# Design review: an antibody Fv against a bacterial plasmid stabilization protein

Target, a bacterial plasmid stabilization protein: MKITSSRQFTAELKAILNFYLARSEQASIKFRNDLFAKIESIPYMPYRFRKNKSANEENIRDLVFKGYVVVFRIDDTTIKILSIYRYNLPSLLEDEF

Starting Fv, heavy then light variable domain: VH: EVQLVQSGAEVKKPGESLKISCKGSGYTFTSYSIGWVRQMPGKGLEWMGIISPSDSDTRYSPSFQGQVTISADKSITTAYLQWSSLKASDTAMYYCARTGEFLAFFYWGQGTLVTVSS VL: DIVMTQTPLSSPVTLGQPASISCRSSQSDRIIAADLYLSWLQQRPGQPPRLLIYDAETRASGVPDRFSGSGAGTDFTLKISRVEAEDVGVYYCMQSFEYPYTFGGGTKVEIK

The two are predicted to dock like this:
């Protein structure tokens, strides 16, 4: 299967990679490489990932990676990466501590 | 500001060794990578390889693997490109360049002309 | 290895007229944010290369706004809205998406 990405994903990834680059170039490279390795694994049984709750479509799924959620769409011959965002902790968890 | 200053032009004979240098200043040397780029006379740019000075992680283009050695000395903020045995076909301009955002080459040295002839 | 194919090889242009340079990537199956890792360089005669554009569309510091980059996926374009005499030189696209990093073959811009 072919893997492509949206402009929204590119803009979101750019912001994340710039955050890591402010620490070091190596941190940014490692994050990108680890993320892309996970994304490249998606074509193997792609429906094994949980359905995206907001979209509520059978062919839109979530990949969780290092506190981020990568949303993707499964088409006949293509996986399209739609977005990446940080998984926020509920504020109730902070109150319990 | 950020500067990359390369060693001076070299005139050599085939079979001789050579080590050329690229001294970085105006930034934290270990925070960015240094790449080496060849430009043969009248030709385009060729990526030779890259080094991360912090851990000496070094990657070569397949065309240059085993042909040159890329190294760095972080104590003097200097990267190196070296040949153990020069060939006439090594005659070219050699640039060092420092990475920035998304591994684009934001800063370039002035170039080192290497001439190898009998 | 990713092959970057530039067209045209030569672009003779009248002063004040636009120039457009195309760069095409050989990537086909994994086009994951490839535009972030596409840059454009300018090499004036007798000078080292200079970064013009990175992440396909962002101008580097000090680059005039007559230079613009666009594109996504495998097809990218550099435009010079009004060519000036100082714009004479060779322009290269470069990908830093994966090793080995590769340059396009270059496009010579010259005044006719």
């Amino acid at each position: 299967m072919k893997i492509t990405s949206s402009r929204q994903f590119t803009a979101e990834l750019k912001a994340i990679l710039n955050f890591y680059l402010a620490r070091s170039e190596q941190a940014s490279i490692k994050f990108r490489n680890d993320l892309f390795a996970k994304i490249e694994s998606i074509p193997y049984m792609p429906y094994r990932f949980r359905k995206n709750k907001s979209a509520n479509e059978e062919n839109i799924r979530d990949l969780v990676f290092k506190g981020y959620v990568v949303v993707f769409r499964i088409d006949d011959t293509t996986i399209k990466i739609l977005s990446i965002y940080r998984y926020n902790l509920p504020s109730l968890l902070e109150d319990e501590f | 500001e950020v500067q990359l200053v390369q060693s001076g032009a070299e005139v050599k004979k085939p079979g001789e060794s050579l080590k050329i240098s690229c001294k970085g200043s105006g930034y934290t040397f270990t925070s960015y990578s240094i790449g080496w780029v060849r430009q043969m006379p009248g030709k385009g740019l060729e990526w030779m390889g890259i080094i991360s000075p912090s851990d000496s992680d070094t990657r070569y283009s397949p065309s240059f693997q085993g042909q040159v050695t890329i190294s760095a000395d972080k104590s003097i903020t200097t990267a190196y490109l070296q040949w153990s045995s020069l060939k006439a076909s090594d005659t070219a301009m050699y640039y060092c360049a420092r990475t920035g955002e998304f591994l684009a080459f934001f800063y370039w040295g002035q170039g080192t002309l290497v001439t190898v002839s009998s | 290895d990713i092959v970057m194919t530039q067209t045209p090889l030569s672009s003779p242009v009248t002063l004040g007229q636009p120039a457009s340079i195309s760069c095409r990537s050989s990537q086909s199956d994994r086009i994951i944010a490839a535009d972030l890792y596409l840059s454009w360089l300018q090499q004036r005669p007798g000078q080292p290369p200079r970064l013009l554009i990175y992440d396909a569309e962002t101008r580097a510091s000090g680059v005039p706004d007559r230079f613009s980059g666009s594109g996504a996926g495998t097809d990218f374009t550099l435009k010079i809205s009004r060519v000036e005499a100082e714009d004479v030189g060779v322009y290269y696209c470069m990908q830093s998406f994966e090793y080995p990093y590769t340059f396009g073959g270059g496009t010579k811009v010259e005044i006719k």

All structures and outcomes described here come from computation, and none has been measured in an experiment.

## CDR-L1 and the heavy-chain loops around target Glu25 and Gln26

Trial 1 makes two replacements in CDR-L1, L:p.Ile31Leu and L:p.Ala33Gly, and ranks worse than the starting design, which remains the baseline, or best design so far. (H: and L: mark the heavy and light chains, each numbered sequentially; target residues have no prefix.) Originally, L:Ile31 pairs backbone to backbone with Ile3 in a target strand, while L:Ala33 makes a backbone hydrogen bond to Ser5 and rests against Phe9 and Thr10. The new leucine holds no lasting contact, and the glycine only grazes Leu13 and Phe36. L:Ile32 gains contact with Thr4 and Ser5, but L:Asp29 loses its pairing with Ile3 and L:Arg30 its salt bridge with Glu40. This trial alone cannot separate the two replacements.

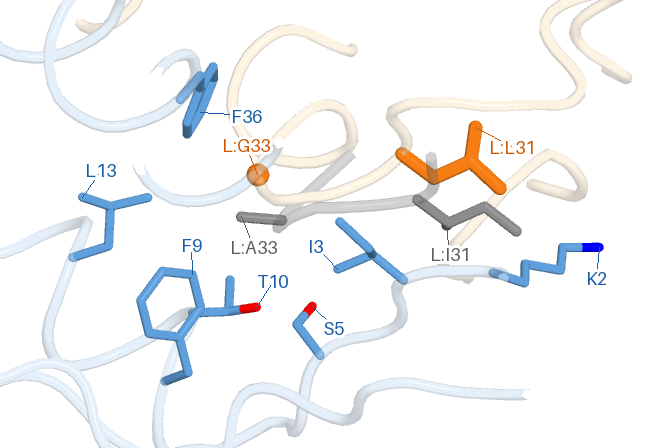
L:p.Ala33Gly and L:p.Ile31Leu, with old side chains in gray, new ones in orange, and target residues including Ile3, Ser5, Phe9 and Thr10 in blue. Only one of the repeated predictions is pictured each time, with dashes for its possible hydrogen bonds; some don't hold up in repeat predictions, and the text doesn't count them.

Trial 2 combines H:p.Ser52Thr in CDR-H2 with L:p.Ser96Glu in CDR-L3 and is predicted to weaken binding greatly. In the baseline, H:Ser52 hydrogen-bonds to Gln26 and L:Ser96 brushes Arg32. The variant cannot be placed reliably on the target, so its contacts offer no explanation. A glutamate near an arginine might look attractive, but no benefit shows in this pair.

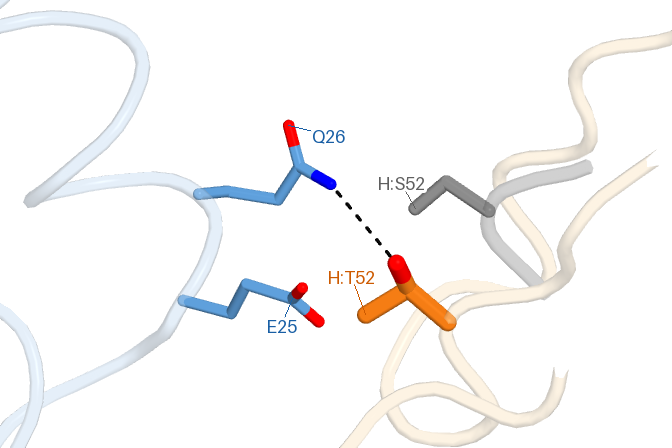
H:p.Ser52Thr beside target Glu25 and Gln26.

Trial 3, with L:p.Asp29Gly and L:p.Ser96Lys, ranks far worse. The backbone of L:Asp29 pairs with Ile3 in the baseline, whereas the variant yields no trustworthy complex. Glycine may loosen CDR-L1, or lysine may be repelled by Arg32. Both charges have now fared badly at light-chain position 96, though each comes with a second replacement.

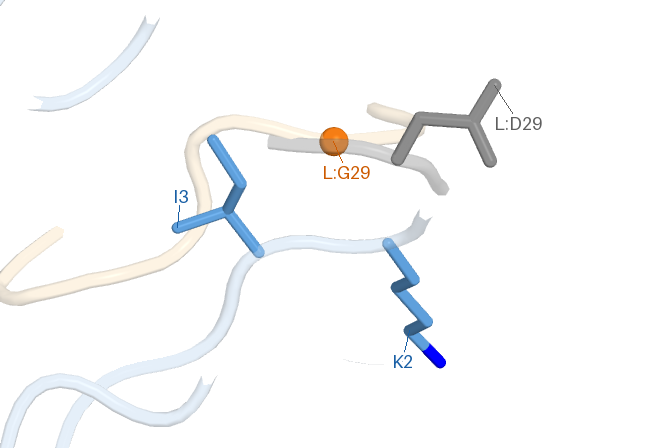
L:p.Asp29Gly near target Lys2 and Ile3, with the variant laid onto the baseline's pose.

Trial 4 introduces H:p.Gly100Asn in CDR-H3, and the design is much less likely to bind, by the model. The glycine makes only glancing contact with Glu25, yet with asparagine no dependable binding arrangement emerges. The loop probably needs either the free space or the unusual backbone angles that glycine allows.

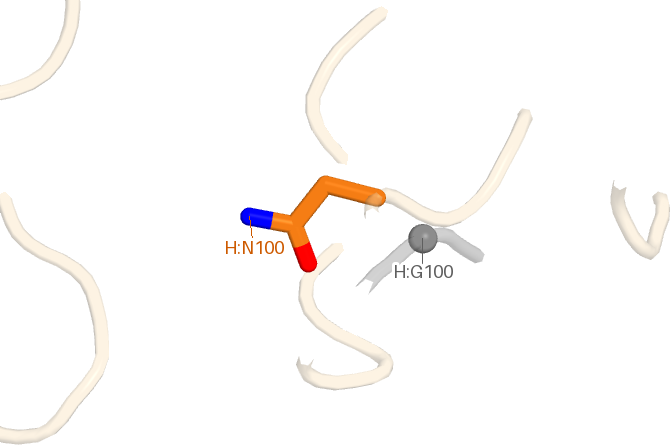
H:p.Gly100Asn, with no target residue close enough to be drawn.

Trial 5 pairs H:p.Ser33Arg with L:p.Ala33Arg and is expected to reduce affinity sharply. H:Ser33, in CDR-H1, hydrogen-bonds to Glu25 through both backbone and side chain, and L:Ala33 lies against Phe9 and Thr10. Where the arginines would sit is uncertain, as the model finds no convincing complex. A long, charged side chain plausibly overfills one or both sites.

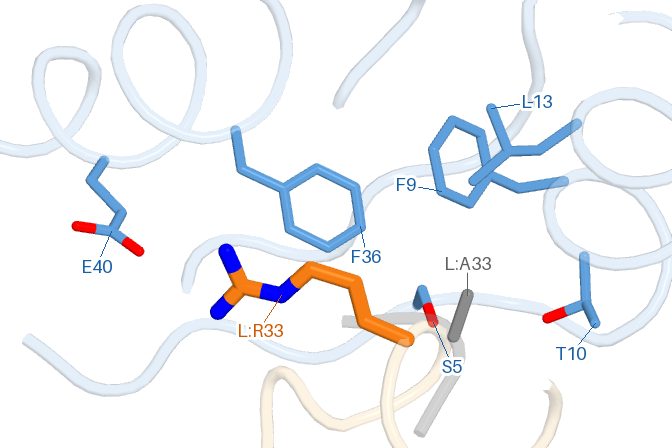
L:p.Ala33Arg laid onto the baseline's pose, among target residues including Ser5, Phe9, Thr10 and Phe36.

## The target's N-terminal strand, Glu40 and Ile29

Trial 6 makes the single replacement L:p.Ile31Glu and ranks worse. The glutamate forms a salt bridge with Lys2, but the position's backbone pairing with Ile3 disappears. The new charge pair seems a poor exchange for main-chain hydrogen bonding along the strand.

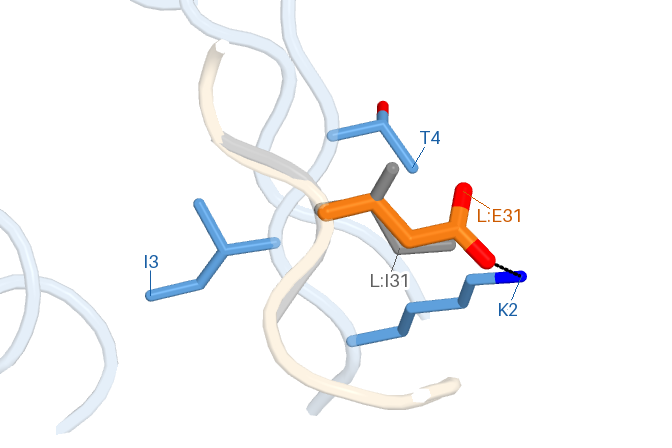
L:p.Ile31Glu alongside target Lys2, Ile3 and Thr4.

In trial 7, H:p.Asp57Glu and L:p.Arg30Glu together are predicted to weaken binding substantially. Heavy-chain position 57, in CDR-H2, has no stable contact in either form. L:Arg30 lies against Glu40 and forms a salt bridge with it, whereas the glutamate engages nothing steadily. The backbone bonds from L:Asp29 and L:Ile31 to Ile3, and from L:Ala33 to Ser5, also vanish. Repulsion from Glu40 dislodging CDR-L1 is the likelier cause, although the charge reversal is not tested alone.

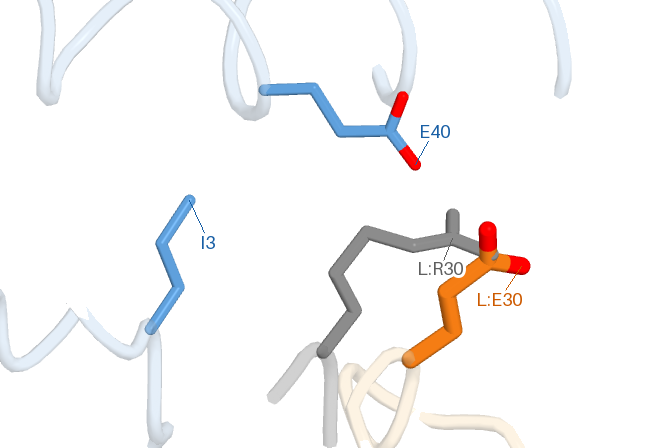
L:p.Arg30Glu with target Ile3 and Glu40.

Trial 8 brings H:p.Leu103Ser and L:p.Arg30Gln, leaving the design less likely to bind, by the model. In CDR-H3, the leucine's packing against Glu25 and Ile29 gives way to a serine hydrogen bond to Glu25. The glutamine only skims Ile3 and Glu40. L:Phe97 gains contact with Arg32, but H:Ser52 releases Gln26, and L:Asp29 and L:Ile31 again lose their pairing with Ile3. That repeated loss suggests that L:Arg30 helps hold its loop against the strand.

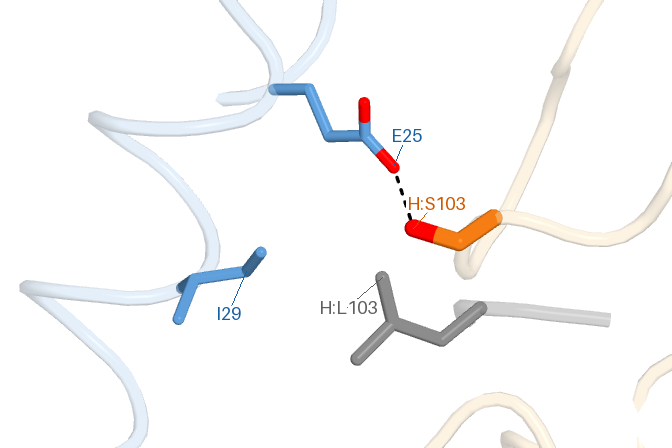
H:p.Leu103Ser next to target Glu25 and Ile29.

Trial 9 applies L:p.Ile31Leu alone and ranks better, becoming the new baseline. The leucine keeps the backbone pairing with Ile3, extends it to Ser5 and lies against Thr4. Elsewhere, L:Ile32 reaches Glu40, H:Glu101 gains a hydrogen bond to Asn18, and L:Asp29 swaps its main-chain pairing for another hydrogen bond to the Ile3 backbone. Moving the side-chain branch outward by a carbon may let the loop follow the strand more closely. This design differs from trial 1 only in keeping L:Ala33, so the glycine accounts for that setback, at least alongside leucine.

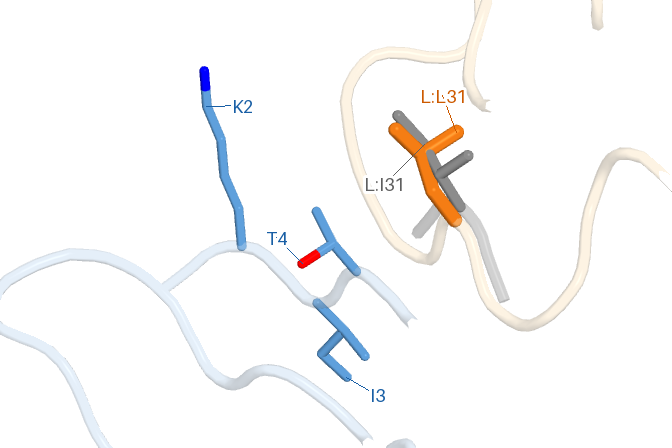
L:p.Ile31Leu alongside target Lys2, Ile3 and Thr4.

## The heavy-chain loops and CDR-L2

Trial 10 adds H:p.Phe106Gly to the baseline, which now carries L:Leu31, and is expected to reduce affinity. Neither residue at this CDR-H3 position keeps in contact with the target. Even so, hydrogen bonds from H:Glu101 to Asn18 and from L:Thr58 to Lys14 are lost, and L:Asp29 reverts to its earlier pairing with Ile3. The ring may support the binding loops from within the antibody.

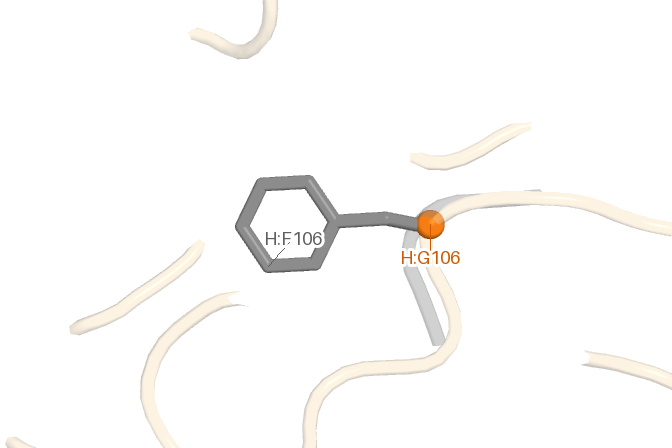
H:p.Phe106Gly, with no target residue near enough to appear.

With H:p.Tyr32Pro and H:p.Asp55Asn, trial 11 ranks far worse. Direct contacts change little: the CDR-H1 tyrosine grazes Leu21 and Glu25, the proline grazes Glu25, and position 55 in CDR-H2 hydrogen-bonds to Gln26 either way. However, neighbouring H:Ser31 loses its backbone pairing with Glu25, and the bonds from H:Glu101 to Asn18 and L:Asp29 to Ile3 go too, while L:Phe97 gains contact with Arg32. Proline may distort CDR-H1, though a contribution from the asparagine cannot be excluded.

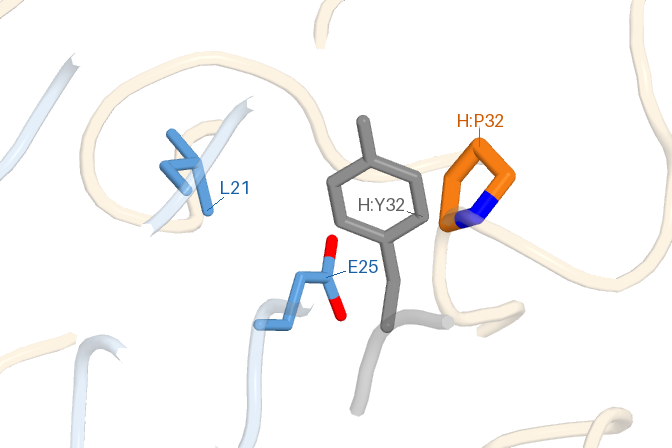
H:p.Tyr32Pro near target Leu21 and Glu25.

Trial 12 installs two aromatic residues, H:p.Ser33Tyr and L:p.Glu57Trp, and is predicted to weaken binding. The tyrosine keeps the backbone bond to Glu25 and spreads over Glu25, Gln26 and Ile29, but gives up the serine's side-chain hydrogen bond. In CDR-L2, the tryptophan leans on Arg7 where glutamate formed a salt bridge. H:Glu101 shifts from Asn18 to Leu21, L:Leu31 loses Thr4, and L:Asp29 loses its bond to Ile3. The added bulk apparently does not repay the polar interactions it displaces.

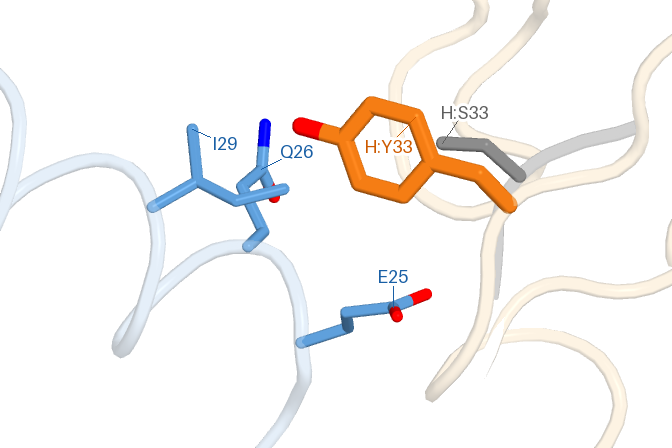
H:p.Ser33Tyr with target Glu25, Gln26 and Ile29.

## The helical surface from target Phe9 to Glu25

Trial 13, L:p.Leu36Val in CDR-L1, is far less likely to bind, by the model. The leucine nestles against Thr10, Leu13 and Lys14, while the valine variant has no reliable placement. Valine is also hydrophobic, but it is shorter and branches next to the backbone, so it probably cannot fill this patch of helix.

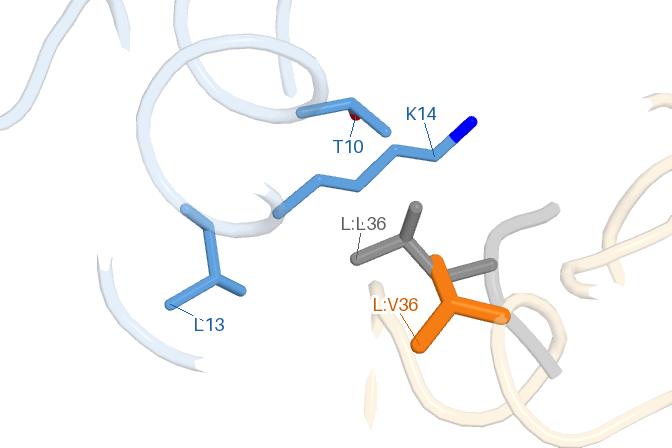
L:p.Leu36Val facing target Thr10, Leu13 and Lys14.

Trial 14 joins L:p.Leu31Asp to L:p.Ala33Gly, and a large reduction in affinity is expected. The baseline residues bond to the strand at Ile3 and Ser5 and cover Thr4, Phe9 and Thr10. The variant's complex is too uncertain to interpret. The result agrees with the earlier costs of an acidic residue at position 31 and glycine at 33, without apportioning the loss between them.

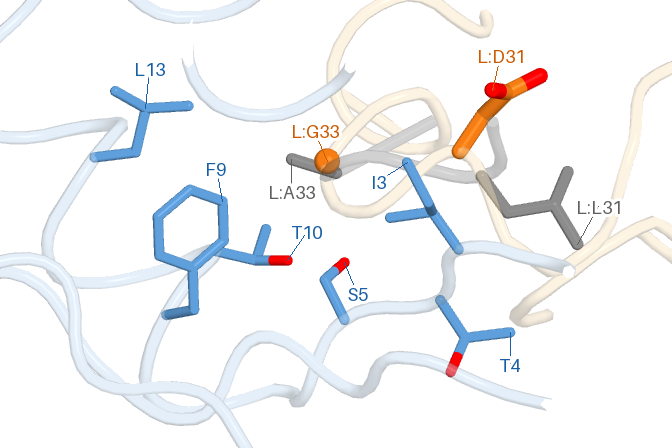
L:p.Leu31Asp and L:p.Ala33Gly laid onto the baseline's pose, with target Ile3, Thr4, Ser5, Phe9, Thr10 and Leu13.

Trial 15 combines H:p.Glu101Tyr with L:p.Asp35Ser and is predicted to strengthen binding, so both replacements enter the baseline. In CDR-H3, the glutamate's hydrogen bond to Asn18 is exchanged for tyrosine packing across Asn18 and Leu21. Position 35 in CDR-L1 stays at the fringe of Thr10. L:Asp29 regains main-chain pairing with Ile3, and L:Thr58 loses its bond to Lys14. An aromatic ring covering a partly hydrophobic helix face is a plausible source of the gain, but the serine, or the removal of negative charge, may also matter.

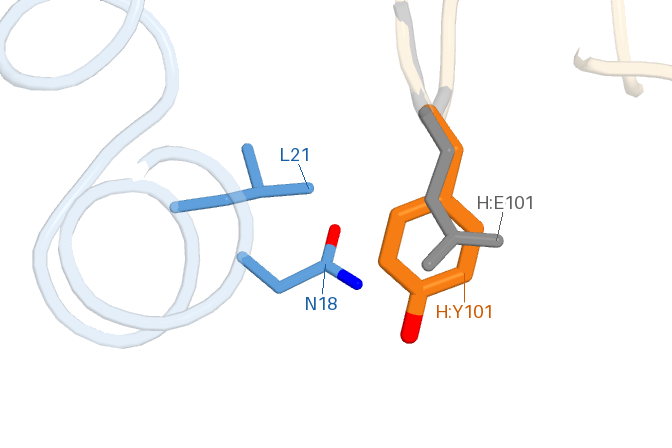
H:p.Glu101Tyr beside target Asn18 and Leu21.

Trial 16 makes H:p.Tyr32Phe and ranks about the same, so the baseline keeps its tyrosine. Phenylalanine settles against Glu25, which tyrosine only brushes. Neither the hydroxyl nor the closer contact appears decisive.

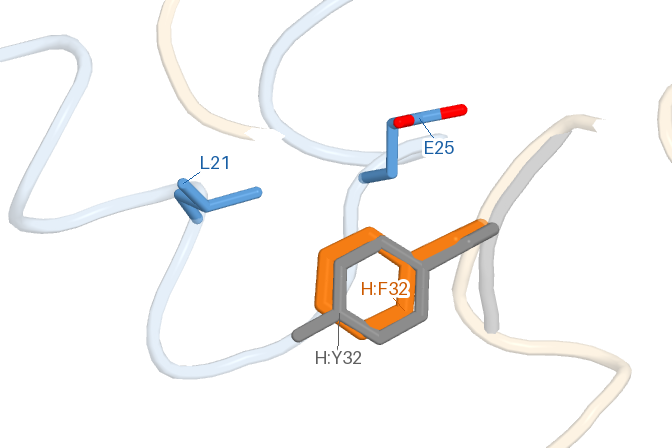
H:p.Tyr32Phe near target Leu21 and Glu25.

## The whole interface

The best design is that of trial 15, carrying L:p.Ile31Leu, L:p.Asp35Ser and H:p.Glu101Tyr. It ranks far better than the start, and its interface is predicted with confidence.

Final sequence: VH: EVQLVQSGAEVKKPGESLKISCKGSGYTFTSYSIGWVRQMPGKGLEWMGIISPSDSDTRYSPSFQGQVTISADKSITTAYLQWSSLKASDTAMYYCARTGYFLAFFYWGQGTLVTVSS VL: DIVMTQTPLSSPVTLGQPASISCRSSQSDRLIAASLYLSWLQQRPGQPPRLLIYDAETRASGVPDRFSGSGAGTDFTLKISRVEAEDVGVYYCMQSFEYPYTFGGGTKVEIK

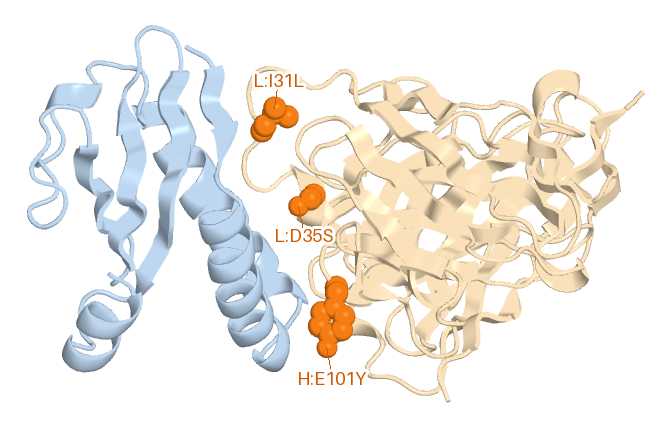
The whole final complex, with the target in pale blue, the binder in pale orange and the side chains that differ from the start as orange spheres.

The predictions favor a binder whose CDR-L1 backbone runs along the target strand from Ile3 to Ser5. Leucine is the best residue tried at light-chain position 31, with a small alanine at 33 and, probably, a positive arginine at 30 facing Glu40. L:Leu36 appears to need its full reach to Thr10, Leu13 and Lys14. Other modelled contacts remain untested by replacement: L:Ile32 against Ile3, Phe9, Phe36 and Ile39, L:Asp55 with Lys14, L:Tyr37 with Arg32, and L:Phe97 with Arg32 and Phe36.

On the heavy chain, the favored design offers small hydroxyl side chains to Glu25 and Gln26 through H:Ser33, H:Thr99 and H:Ser52. Larger residues cover the helices: H:Tyr101 at Asn18 and Leu21, H:Phe102 at Lys14 and Leu17, and H:Leu103 at Glu25 and Ile29. H:Gly100 and H:Phe106 are worth keeping despite little or no direct contact.

The predictions argue against acidic residues at light-chain position 31, glycine at 33 and valine at 36. On the weaker evidence of paired replacements, they also disfavor removing L:Arg30 or H:Leu103, placing a charge at L:Ser96, enlarging position 33 of either chain, and replacing H:Tyr32 with proline.